# Mutations in an antibody Fv designed against the Beet curly top virus Rep endonuclease domain

The target was the endonuclease domain of the replication-associated protein (Rep) of Beet curly top virus.

Target sequence: RIQAKNIFLTYPQCSLSKEEALEQIQGIQLSSNKKYIKIARELHEDGQPHLHVLLQLEGKVQITNIRLFDLVSPTRSAHFHPNIQGAKSSSDVKSYVDKDGDTIEWGEF

Starting Fv, numbered sequentially along each chain: VH: QVQLVQSGAEVKKPGASVKVSCKASGYTSTNFYIHWVRQAPGQGLEWMGRILMDRDVTKYAPRLQDRVTMTRDTSTSTVYMELSSLRSEDTAVYYCARLIGDDLVYWGQGTTVTVSS VL: DVVMTQSPLSLPVTLGQPASISCKSSQSLVYDDGIIKLNWFQQRPGQSPRRLIYEASNRASGVPDRFSGSGSGTDFTLKISRVEAEDVGVYYCMQTVSLTYTFGQGTRLEIK

Here is the predicted structure of the unmutated complex.
């Protein structure tokens, strides 16, 4: 029930690599082309890894399937379900995901 | 109860293509990777690539990426590996496998592909 | 491209004696979350491979406790504390730190 072209995904306790997450996210079928993806990996105070994703599309899409962005481990039985939010400002979201450190990018913002 | 069952042996001529199937059963979800590994006679194991059953996410070994294609049919829980422009050195046993970090590691029975003139 | 190098490539062992197989990688297999992306497989004669060890040191279900794995970084070891006749076969290490996986060349274990 999200209609947005800028999508923020948060994967708590997700040990999947940024590179594997990027590959899986690029493979998701959407009604608009993907323009920009930034993935940040952060360790929280309890030592648990989290992935934070900004996904920017060329146009707005409607998201009704809450499992659409689930990720899967290629080497474990684990699946990772994200919190999904439509971003209101991609600049603000990019600033959040654009922290120094453990990040990767694809495409052009 | 988890099984990976592969299609039967193939004999092909150089330059042809082969398509090997791998049917997965006993799973409760379609969101998992299937890997392909081959082994030439008397040789070691070579990882060929992987495909995510739930969607068309593939990754191929760089040495093979120009000749290998992996596809899936989620309605039958089946993946396919197609290797084109076959050469005699492609003669091997081809395995599909689920390679995960717990008790759920399974290999198919293997499919012998023979490339001969 | 992660190169995996096993030694020895051939390992004759007397029944009941220990065996040790080395696997070295061209780059660290320790991922940022501390998980070591190294697996050991066994292939008995005429059979499909099966996994013995995952994440460098965890035994897969049904694997006897005489098998153990150790190591970190780029140097890894598979040990069999007392070799039995059923252990004859080829042993492979495999890395999953990269998106493209690679096996070592294999170590053939034989009873002498």
């Amino acid at each position: 029930r999200i209609q947005a072209k800028n999508i923020f995904l948060t994967y708590p306790q997700c040990s999947l690599s940024k590179e594997e997450a990027l590959e899986q996210i690029q493979g998701i079928q959407l009604s608009s082309n993907k323009k920009y993806i930034k993935i940040a990996r952060e360790l929280h105070e309890d030592g648990q890894p989290h992935l934070h994703v900004l996904l920017q599309l060329e146009g707005k899409v409607q998201i009704t399937n809450i499992r659409l962005f689930d990720l899967v481990s290629p080497t474990r039985s684990a699946h990772f379900h994200p919190n999904i939010q439509g971003a209101k400002s991609s600049s603000d979201v990019k600033s959040y995901v654009d922290k120094d450190g453990d990040t990767i990018e694809w495409g052009e913002f | 109860q988890v099984q990976l069952v592969q299609s039967g042996a193939e004999v092909k001529k150089p330059g042809a293509s082969v398509k090997v199937s791998c049917k997965a059963s006993g799973y409760t979800s379609t969101n998992f990777y299937i890997h392909w590994v081959r082994q030439a006679p008397g040789q070691g194991l070579e990882w060929m690539g992987r495909i995510l059953m739930d969607r068309d996410v593939t990754k191929y070994a760089p040495r093979l990426q120009d000749r290998v294609t992996m596809t899936r049919d989620t309605s039958t829980s089946t993946v396919y590996m197609e290797l084109s422009s076959l050469r005699s050195e492609d003669t091997a046993v081809y395995y599909c496998a689920r390679l995960i970090g717990d008790d759920l590691v399974y290999w198919g029975q293997g499919t012998t592909v023979t490339v001969s003139s | 491209d992660v190169v995996m190098t096993q030694s020895p490539l051939s390992l004759p062992v007397t029944l009941g004696q220990p065996a040790s197989i080395s696997c070295k990688s061209s780059q660290s297999l320790v991922y940022d979350d501390g998980i070591i992306k190294l697996n050991w497989f066994q292939q008995r004669p005429g059979q499909s491979p099966r996994r013995l060890i995952y994440e460098a040191s965890n035994r897969a279900s049904g694997v006897p406790d005489r098998f153990s794995g150790s190591g970190s970084g780029t140097d890894f070891t598979l040990k069999i504390s007392r070799v039995e006749a059923e252990d004859v076969g080829v042993y492979y290490c495999m890395q999953t730190v990269s998106l493209t996986y690679t096996f070592g060349q294999g170590t053939r274990l034989e009873i002498k």

Structures and binding outcomes alike were predicted, and none was measured.

## Design 1

The starting Fv, the first template, received VH tyrosine 33 to phenylalanine, VH isoleucine 100 to lysine and VL leucine 99 to phenylalanine. VH Tyr33 had hydrogen-bonded to target Gln24 and rested on target Val72–Pro74, VH Ile100 had contacted target Arg76 and Ser77, and VL Leu99 target Glu20. Predicted binding was essentially unchanged, and the template stayed. The Gln24 bond and most packing at VH position 100 disappeared, perhaps offset by new contacts, including VL Phe99 against target Glu19.

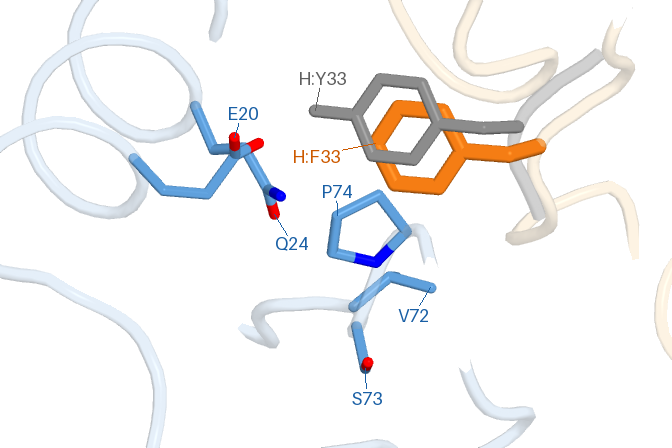
VH tyrosine 33 (gray) to phenylalanine (orange), with target Gln24 and Val72–Pro74 (blue). Dashes in these pictures mark polar contacts in a single prediction; a bond that most other predictions lack is treated as absent in the text.

## Design 2

VH arginine 55 to tyrosine accompanied VL tyrosine 31 to threonine and VL isoleucine 35 to phenylalanine. The arginine had hydrogen-bonded to the target backbone at Gln24 and Asp70, the original tyrosine had contacted target Ser17, and the isoleucine had grazed target Arg76. The design ranked lower. VH Tyr55 bonded to the backbone of target Leu68 and Asp70, and VL Phe35 reached target Ser15, but VL Thr31 was apparently too short for steady contact.

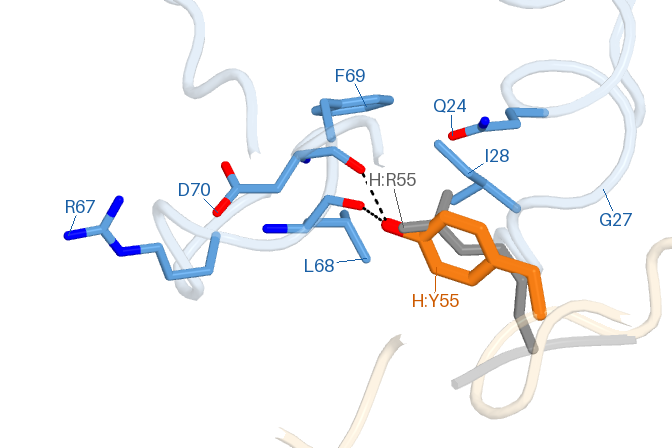
VH arginine 55 to tyrosine, with target Gln24, Leu68 and Asp70.

## Design 3

VH tyrosine 33 to serine was paired with VH arginine 50 to tryptophan. The tyrosine had bonded to target Gln24, and the arginine had formed salt bridges with target Glu20 and Glu23. The modelled interface deteriorated. Both replacements contacted only target Pro74, suggesting that packing could not replace the polar links to the acidic helix.

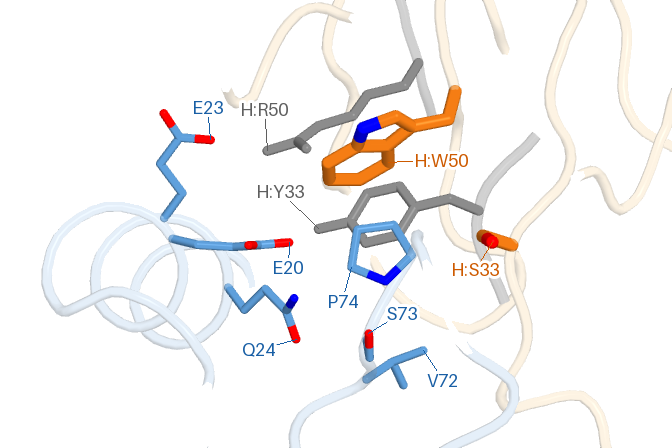
VH tyrosine 33 to serine and arginine 50 to tryptophan, with target Glu20, Glu23 and Pro74.

## Design 4

VH valine 57 to asparagine altered a residue lying against target Glu23. The ranking hardly moved, and the template was retained. The asparagine only brushed target Glu23, Gln24 and Gly27, so the valine's packing probably contributed little.

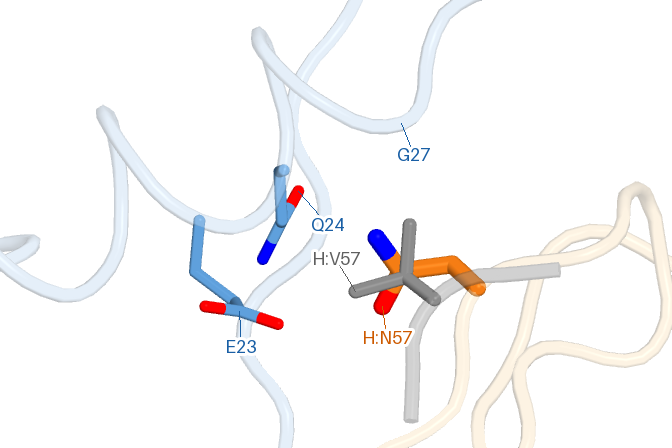
VH valine 57 to asparagine, with target Glu23, Gln24 and Gly27.

## Design 5

VL threonine 96 to leucine and VL leucine 99 to arginine changed residues touching target Thr75 and Glu20, respectively. Predicted binding was stronger, and this became the template. VL Leu96 stayed against target Thr75, VL Arg99 formed a salt bridge with target Glu23, and VL Lys37 gained a hydrogen bond to target Thr75. Either charge complementarity or the larger nonpolar side chain could have helped.

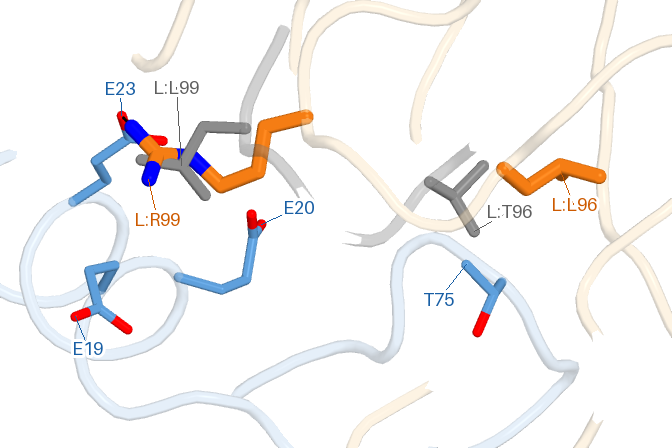
VL threonine 96 to leucine and leucine 99 to arginine, with target Glu20, Glu23 and Thr75.

## Design 6

VH leucine 52 to tryptophan enlarged a residue seated against target Gln24 and Val72. The design ranked far lower. The complex could not be modelled with confidence, possibly because the indole did not fit between the target's helix and loop.

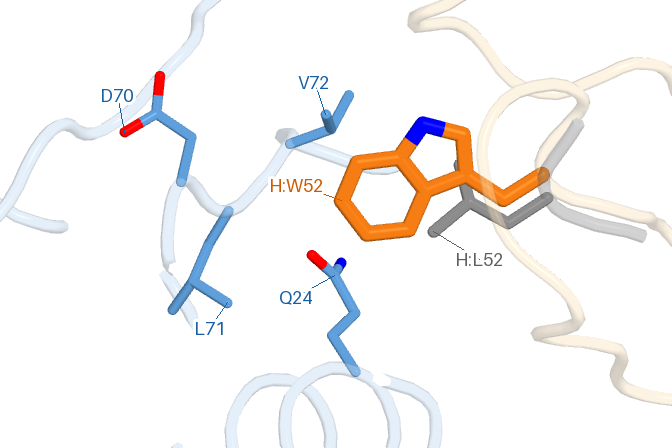
VH leucine 52 to tryptophan, with target Gln24 and Asp70–Val72.

## Design 7

VH leucine 52 to tyrosine placed a different ring beside target Gln24 and Val72. Predicted binding was far weaker. Again no reliable arrangement emerged, suggesting that this site accommodated a branched aliphatic side chain but not a bulky aromatic one.

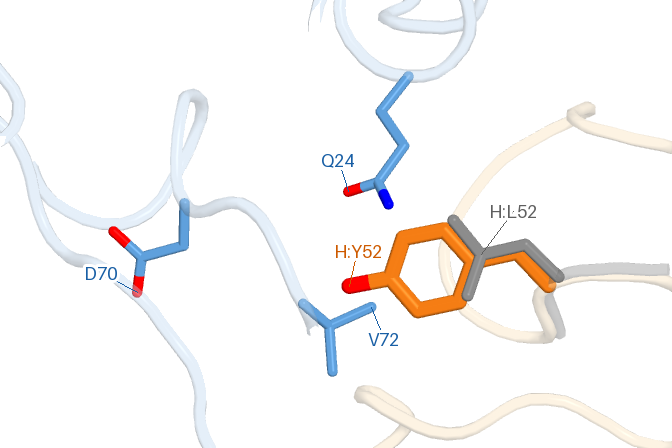
VH leucine 52 to tyrosine, with target Gln24, Asp70 and Val72.

## Design 8

VH aspartate 103 to glycine was combined with VL valine 97 to isoleucine. The aspartate had hydrogen-bonded to target Ser77, whereas the valine had no persistent contact. The design performed comparably in silico, leaving the template in place. The glycine merely grazed target Thr75 and the isoleucine stayed unengaged, so that hydrogen bond appeared dispensable.

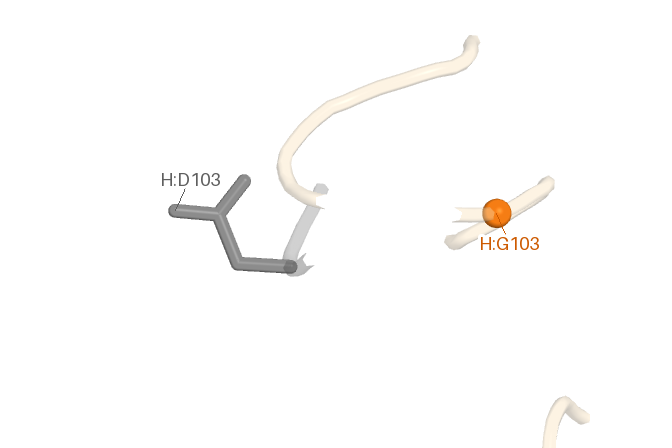
VH aspartate 103 to glycine, with the old binder overlaid on the new pose and no target residue nearby.

## Design 9

The mutations were VH glycine 101 to glutamine, VL aspartate 32 to phenylalanine and VL arginine 99 to leucine. The glycine had shared a backbone hydrogen bond with target Thr75, while the aspartate and arginine had formed salt bridges with target Arg41 and Glu23, respectively. The modelled interface improved, giving a new template. VH Gln101 kept the backbone bond, VL Leu99 returned to target Glu20, and VL Phe32 covered target Ser15–Ser17, Arg41 and Pro49. This broad packing may have outweighed the lost salt bridges, although no mutation was isolated.

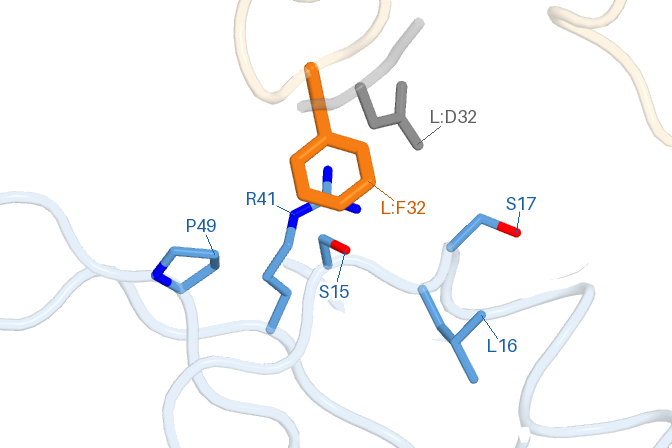
VL aspartate 32 to phenylalanine, with target Ser15–Ser17, Arg41 and Pro49.

## Design 10

VH lysine 59 to glycine came with VH isoleucine 100 to glutamine. The lysine had paired with target Glu23, and the isoleucine had lain along target Thr75–Ser77. The design underperformed in silico. The glutamine bonded to the backbone of target Arg76 but covered less of the loop, and the glycine gave up the salt bridge; either loss could have mattered.

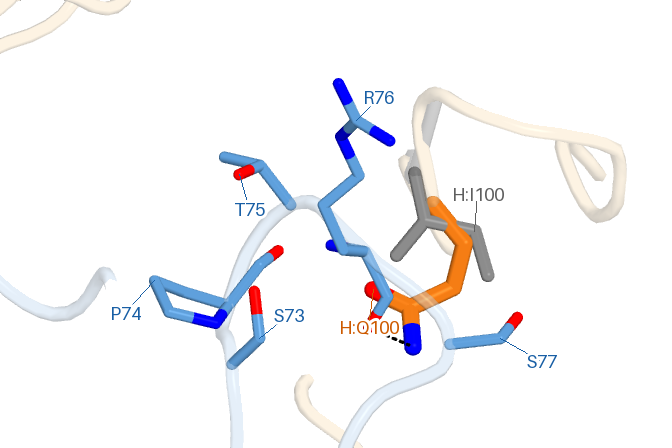
VH isoleucine 100 to glutamine, with target Ser73–Ser77.

## Design 11

VL tyrosine 101 to leucine replaced a ring that only skimmed target Pro74 and Thr75. This was predicted to destabilize the complex. The leucine made no lasting contact, and VH Lys59 lost its salt bridge to target Glu23. Direct contacts explained little; the ring may have supported neighbouring binder loops.

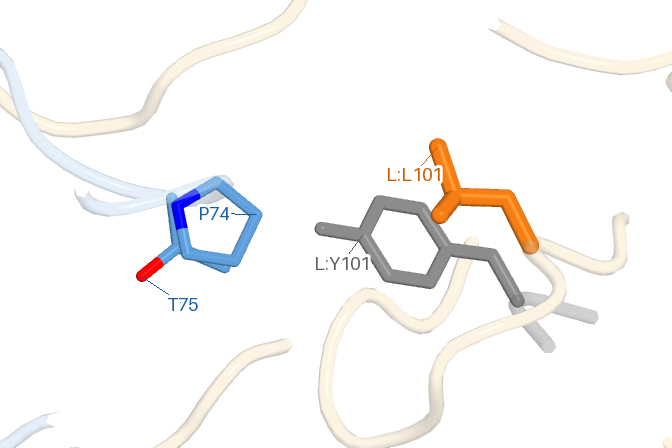
VL tyrosine 101 to leucine, with target Pro74 and Thr75.

## Design 12

VH glutamine 101 to threonine and VL tyrosine 31 to lysine altered residues hydrogen-bonded to the target backbone at Thr75 and Ser17, respectively. Predicted binding was weaker. The threonine kept its backbone bond and added another, but the lysine was disengaged. As in design 2, losing VL Tyr31 was a plausible, unproven cause.

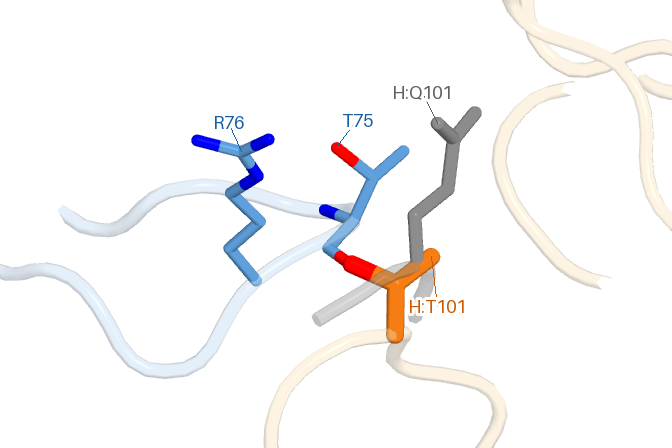
VH glutamine 101 to threonine, with target Thr75 and Arg76.

## Design 13

VH valine 57 to arginine accompanied VL tyrosine 101 to threonine. The valine had contacted target Glu23 and Gln24, and the tyrosine had skimmed target Pro74 and Thr75. The pair ranked lower. VH Arg57 formed a salt bridge with target Glu23 and bonded to target Gln26, but VH Lys59 lost its own bridge. The arginine may simply have taken over that pairing, while removing the tyrosine probably carried a cost, as in design 11.

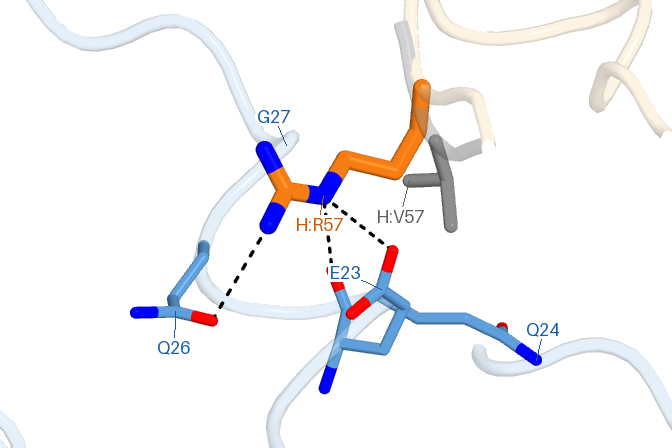
VH valine 57 to arginine, with target Glu23, Gln24, Gln26 and Gly27.

## Design 14

VH arginine 55 to leucine was paired with VL glutamate 55 to glutamine. The arginine had bonded to the backbone of target Gln24 and Asp70, and the glutamate had formed a salt bridge with target Arg76. The modelled interface deteriorated. Neither replacement kept these links, presumably because leucine's side chain cannot donate hydrogen bonds and glutamine is uncharged.

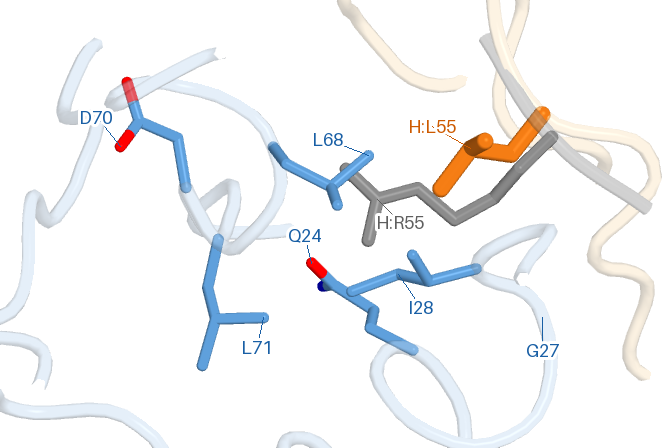
VH arginine 55 to leucine, with target Gln24, Ile28 and Asp70.

## Design 15

VH phenylalanine 32 to tyrosine added a hydroxyl to a residue without consistent target contact. The design ranked slightly higher and became the template. The tyrosine also remained unengaged, although neighbouring VH Tyr33 regained contact with target Ser73. Any benefit was probably indirect.

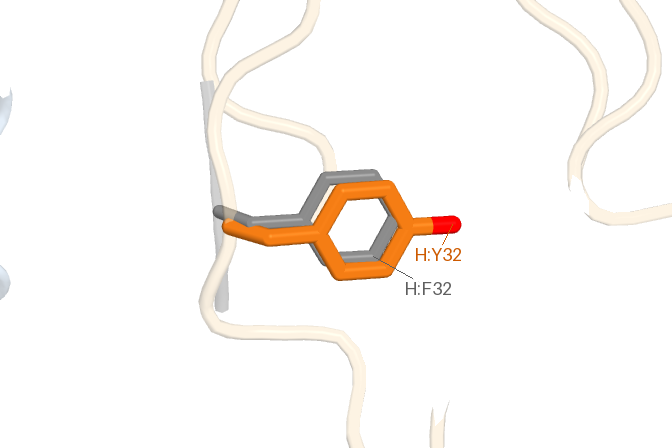
VH phenylalanine 32 to tyrosine, with no target residue nearby.

## Design 16

VH arginine 55 to tyrosine was now made alone. Besides bonding to the target backbone, the arginine had rested on target Gly27 and Ile28. Predicted binding was slightly weaker. The tyrosine retained target Ile28 and Asp70 but exchanged the Gln24 bond for one to target Leu68, apparently an incomplete substitute.

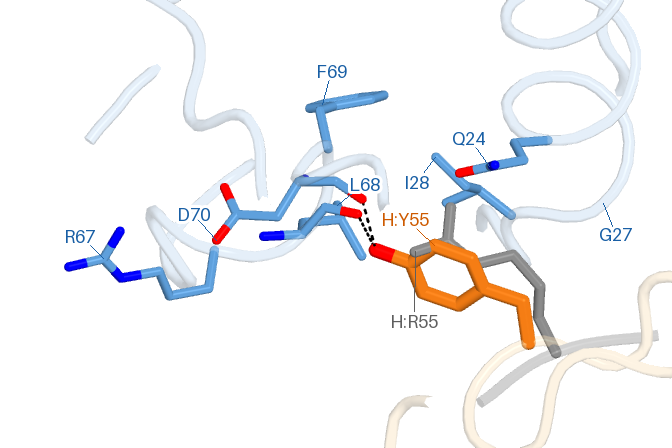
VH arginine 55 to tyrosine, with target Gln24, Ile28, Leu68 and Asp70.

## Design 17

VH arginine 55 to tyrosine was repeated alongside VL phenylalanine 32 to serine, replacing a ring that had covered target Ser15, Leu16, Arg41 and Pro49. The design ranked level with the template, which was kept. The tyrosine again bonded to target Leu68 and Asp70, and the serine hydrogen-bonded to target Ser15, Ser17 and Arg41. Polar contacts may therefore have stood in for aromatic packing.

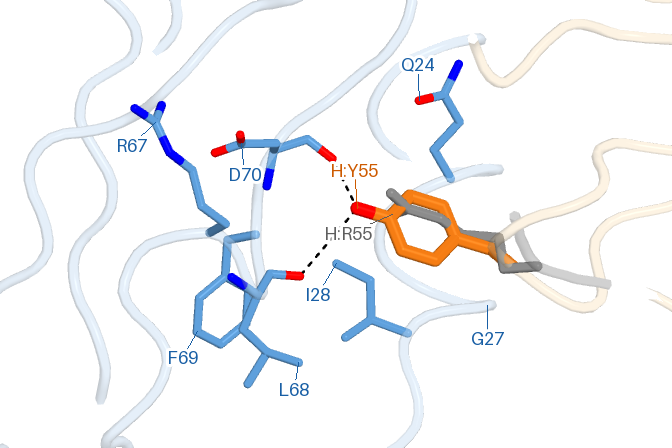
VH arginine 55 to tyrosine, with target Gly27, Ile28, Leu68 and Asp70.

## Design 18

VH aspartate 102 to threonine came with VL alanine 60 to aspartate. The original aspartate had formed a salt bridge with target Arg76 and hydrogen bonds with target Ser77; the alanine had no stable contact. The mutations were predicted to destabilize the complex. The threonine kept Arg76 packing and the bond to the Ser77 backbone, while VL Asp60 remained unengaged. The lost charge pair was the likelier cause.

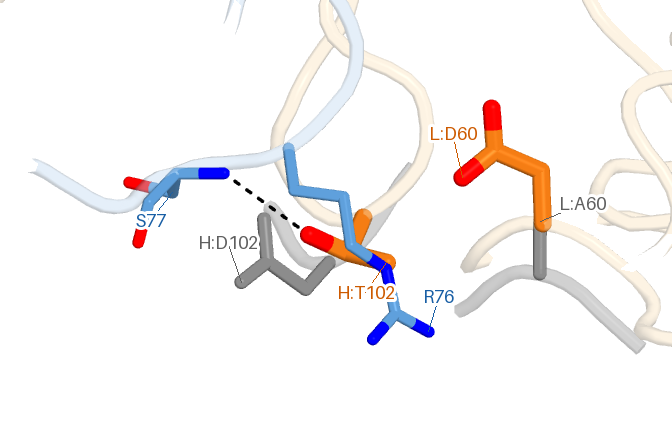
VH aspartate 102 to threonine and VL alanine 60 to aspartate, with target Arg76 and Ser77.

## Design 19

VH leucine 99 to proline, VH aspartate 102 to serine and VL phenylalanine 32 to serine were combined. The leucine had grazed target Pro74, the aspartate had held target Arg76 and Ser77, and the phenylalanine had covered the patch around target Ser15. The design underperformed in silico. VH Pro99 contacted target Thr75 and Arg76, and VL Ser32 bonded to target Lys18 and target Asp102. VH Ser102 scarcely reached the target, again suggesting a role for the missing carboxylate.

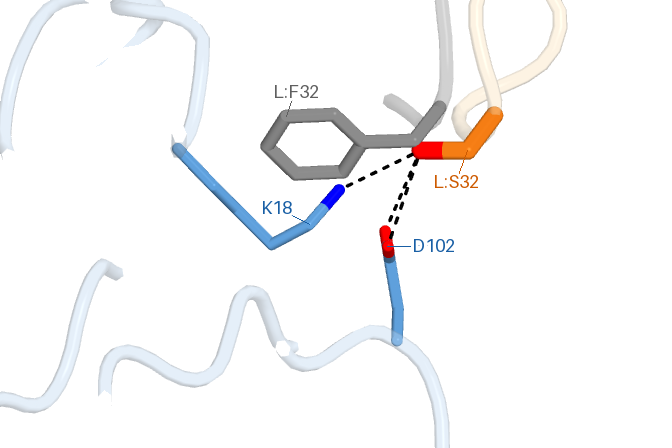
VL phenylalanine 32 to serine, with target Lys18 and Asp102 and the old binder overlaid on the new pose.

## Final design and target preferences

Design 15 was the best overall and ranked far higher than the start, although its predicted interface was only moderately confident. It carried VH Tyr32, VH Gln101, VL Phe32 and VL Leu96.

Final sequence: VH: QVQLVQSGAEVKKPGASVKVSCKASGYTSTNYYIHWVRQAPGQGLEWMGRILMDRDVTKYAPRLQDRVTMTRDTSTSTVYMELSSLRSEDTAVYYCARLIQDDLVYWGQGTTVTVSS VL: DVVMTQSPLSLPVTLGQPASISCKSSQSLVYFDGIIKLNWFQQRPGQSPRRLIYEASNRASGVPDRFSGSGSGTDFTLKISRVEAEDVGVYYCMQLVSLTYTFGQGTRLEIK

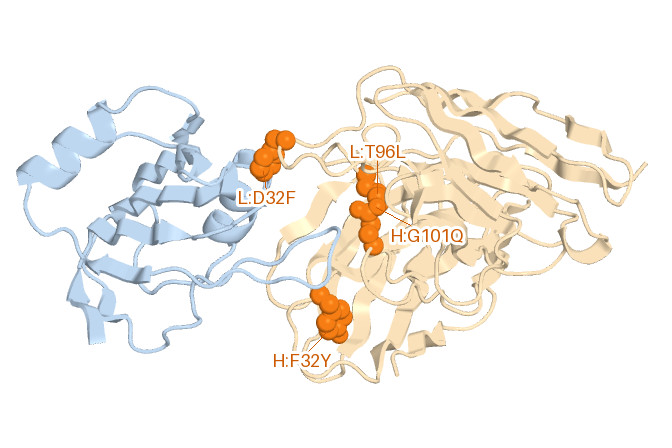
The final complex, with the target pale blue, the binder pale orange and side chains differing from the start as orange spheres.

The predictions favored a binder spanning the target's acidic helix and its Asp70–Ser77 loop. At the helix, they favored positive charge facing target Glu20 and Glu23 (VH Arg50 and Lys59), with a hydrogen-bond donor reaching the backbone of target Gln24 and Asp70 (VH Arg55). Against target Gln24 and Val72, they favored aliphatic VH Leu52 and an aromatic ring at VH position 33.

Along target Thr75–Ser77, the preferred pattern was nonpolar packing (VH Ile100, VL Leu96) with carboxylates facing target Arg76 (VH Asp102, VL Glu55). Near target Ser15–Ser17, it was VL Tyr31 with VL Phe32, although serine could replace the latter in one context. Many of these preferences rested on combined mutations and remained tentative.

The predictions argued most clearly against large aromatics at VH position 52, and also against replacing VL Tyr101 with smaller residues, despite its slight contact with the target.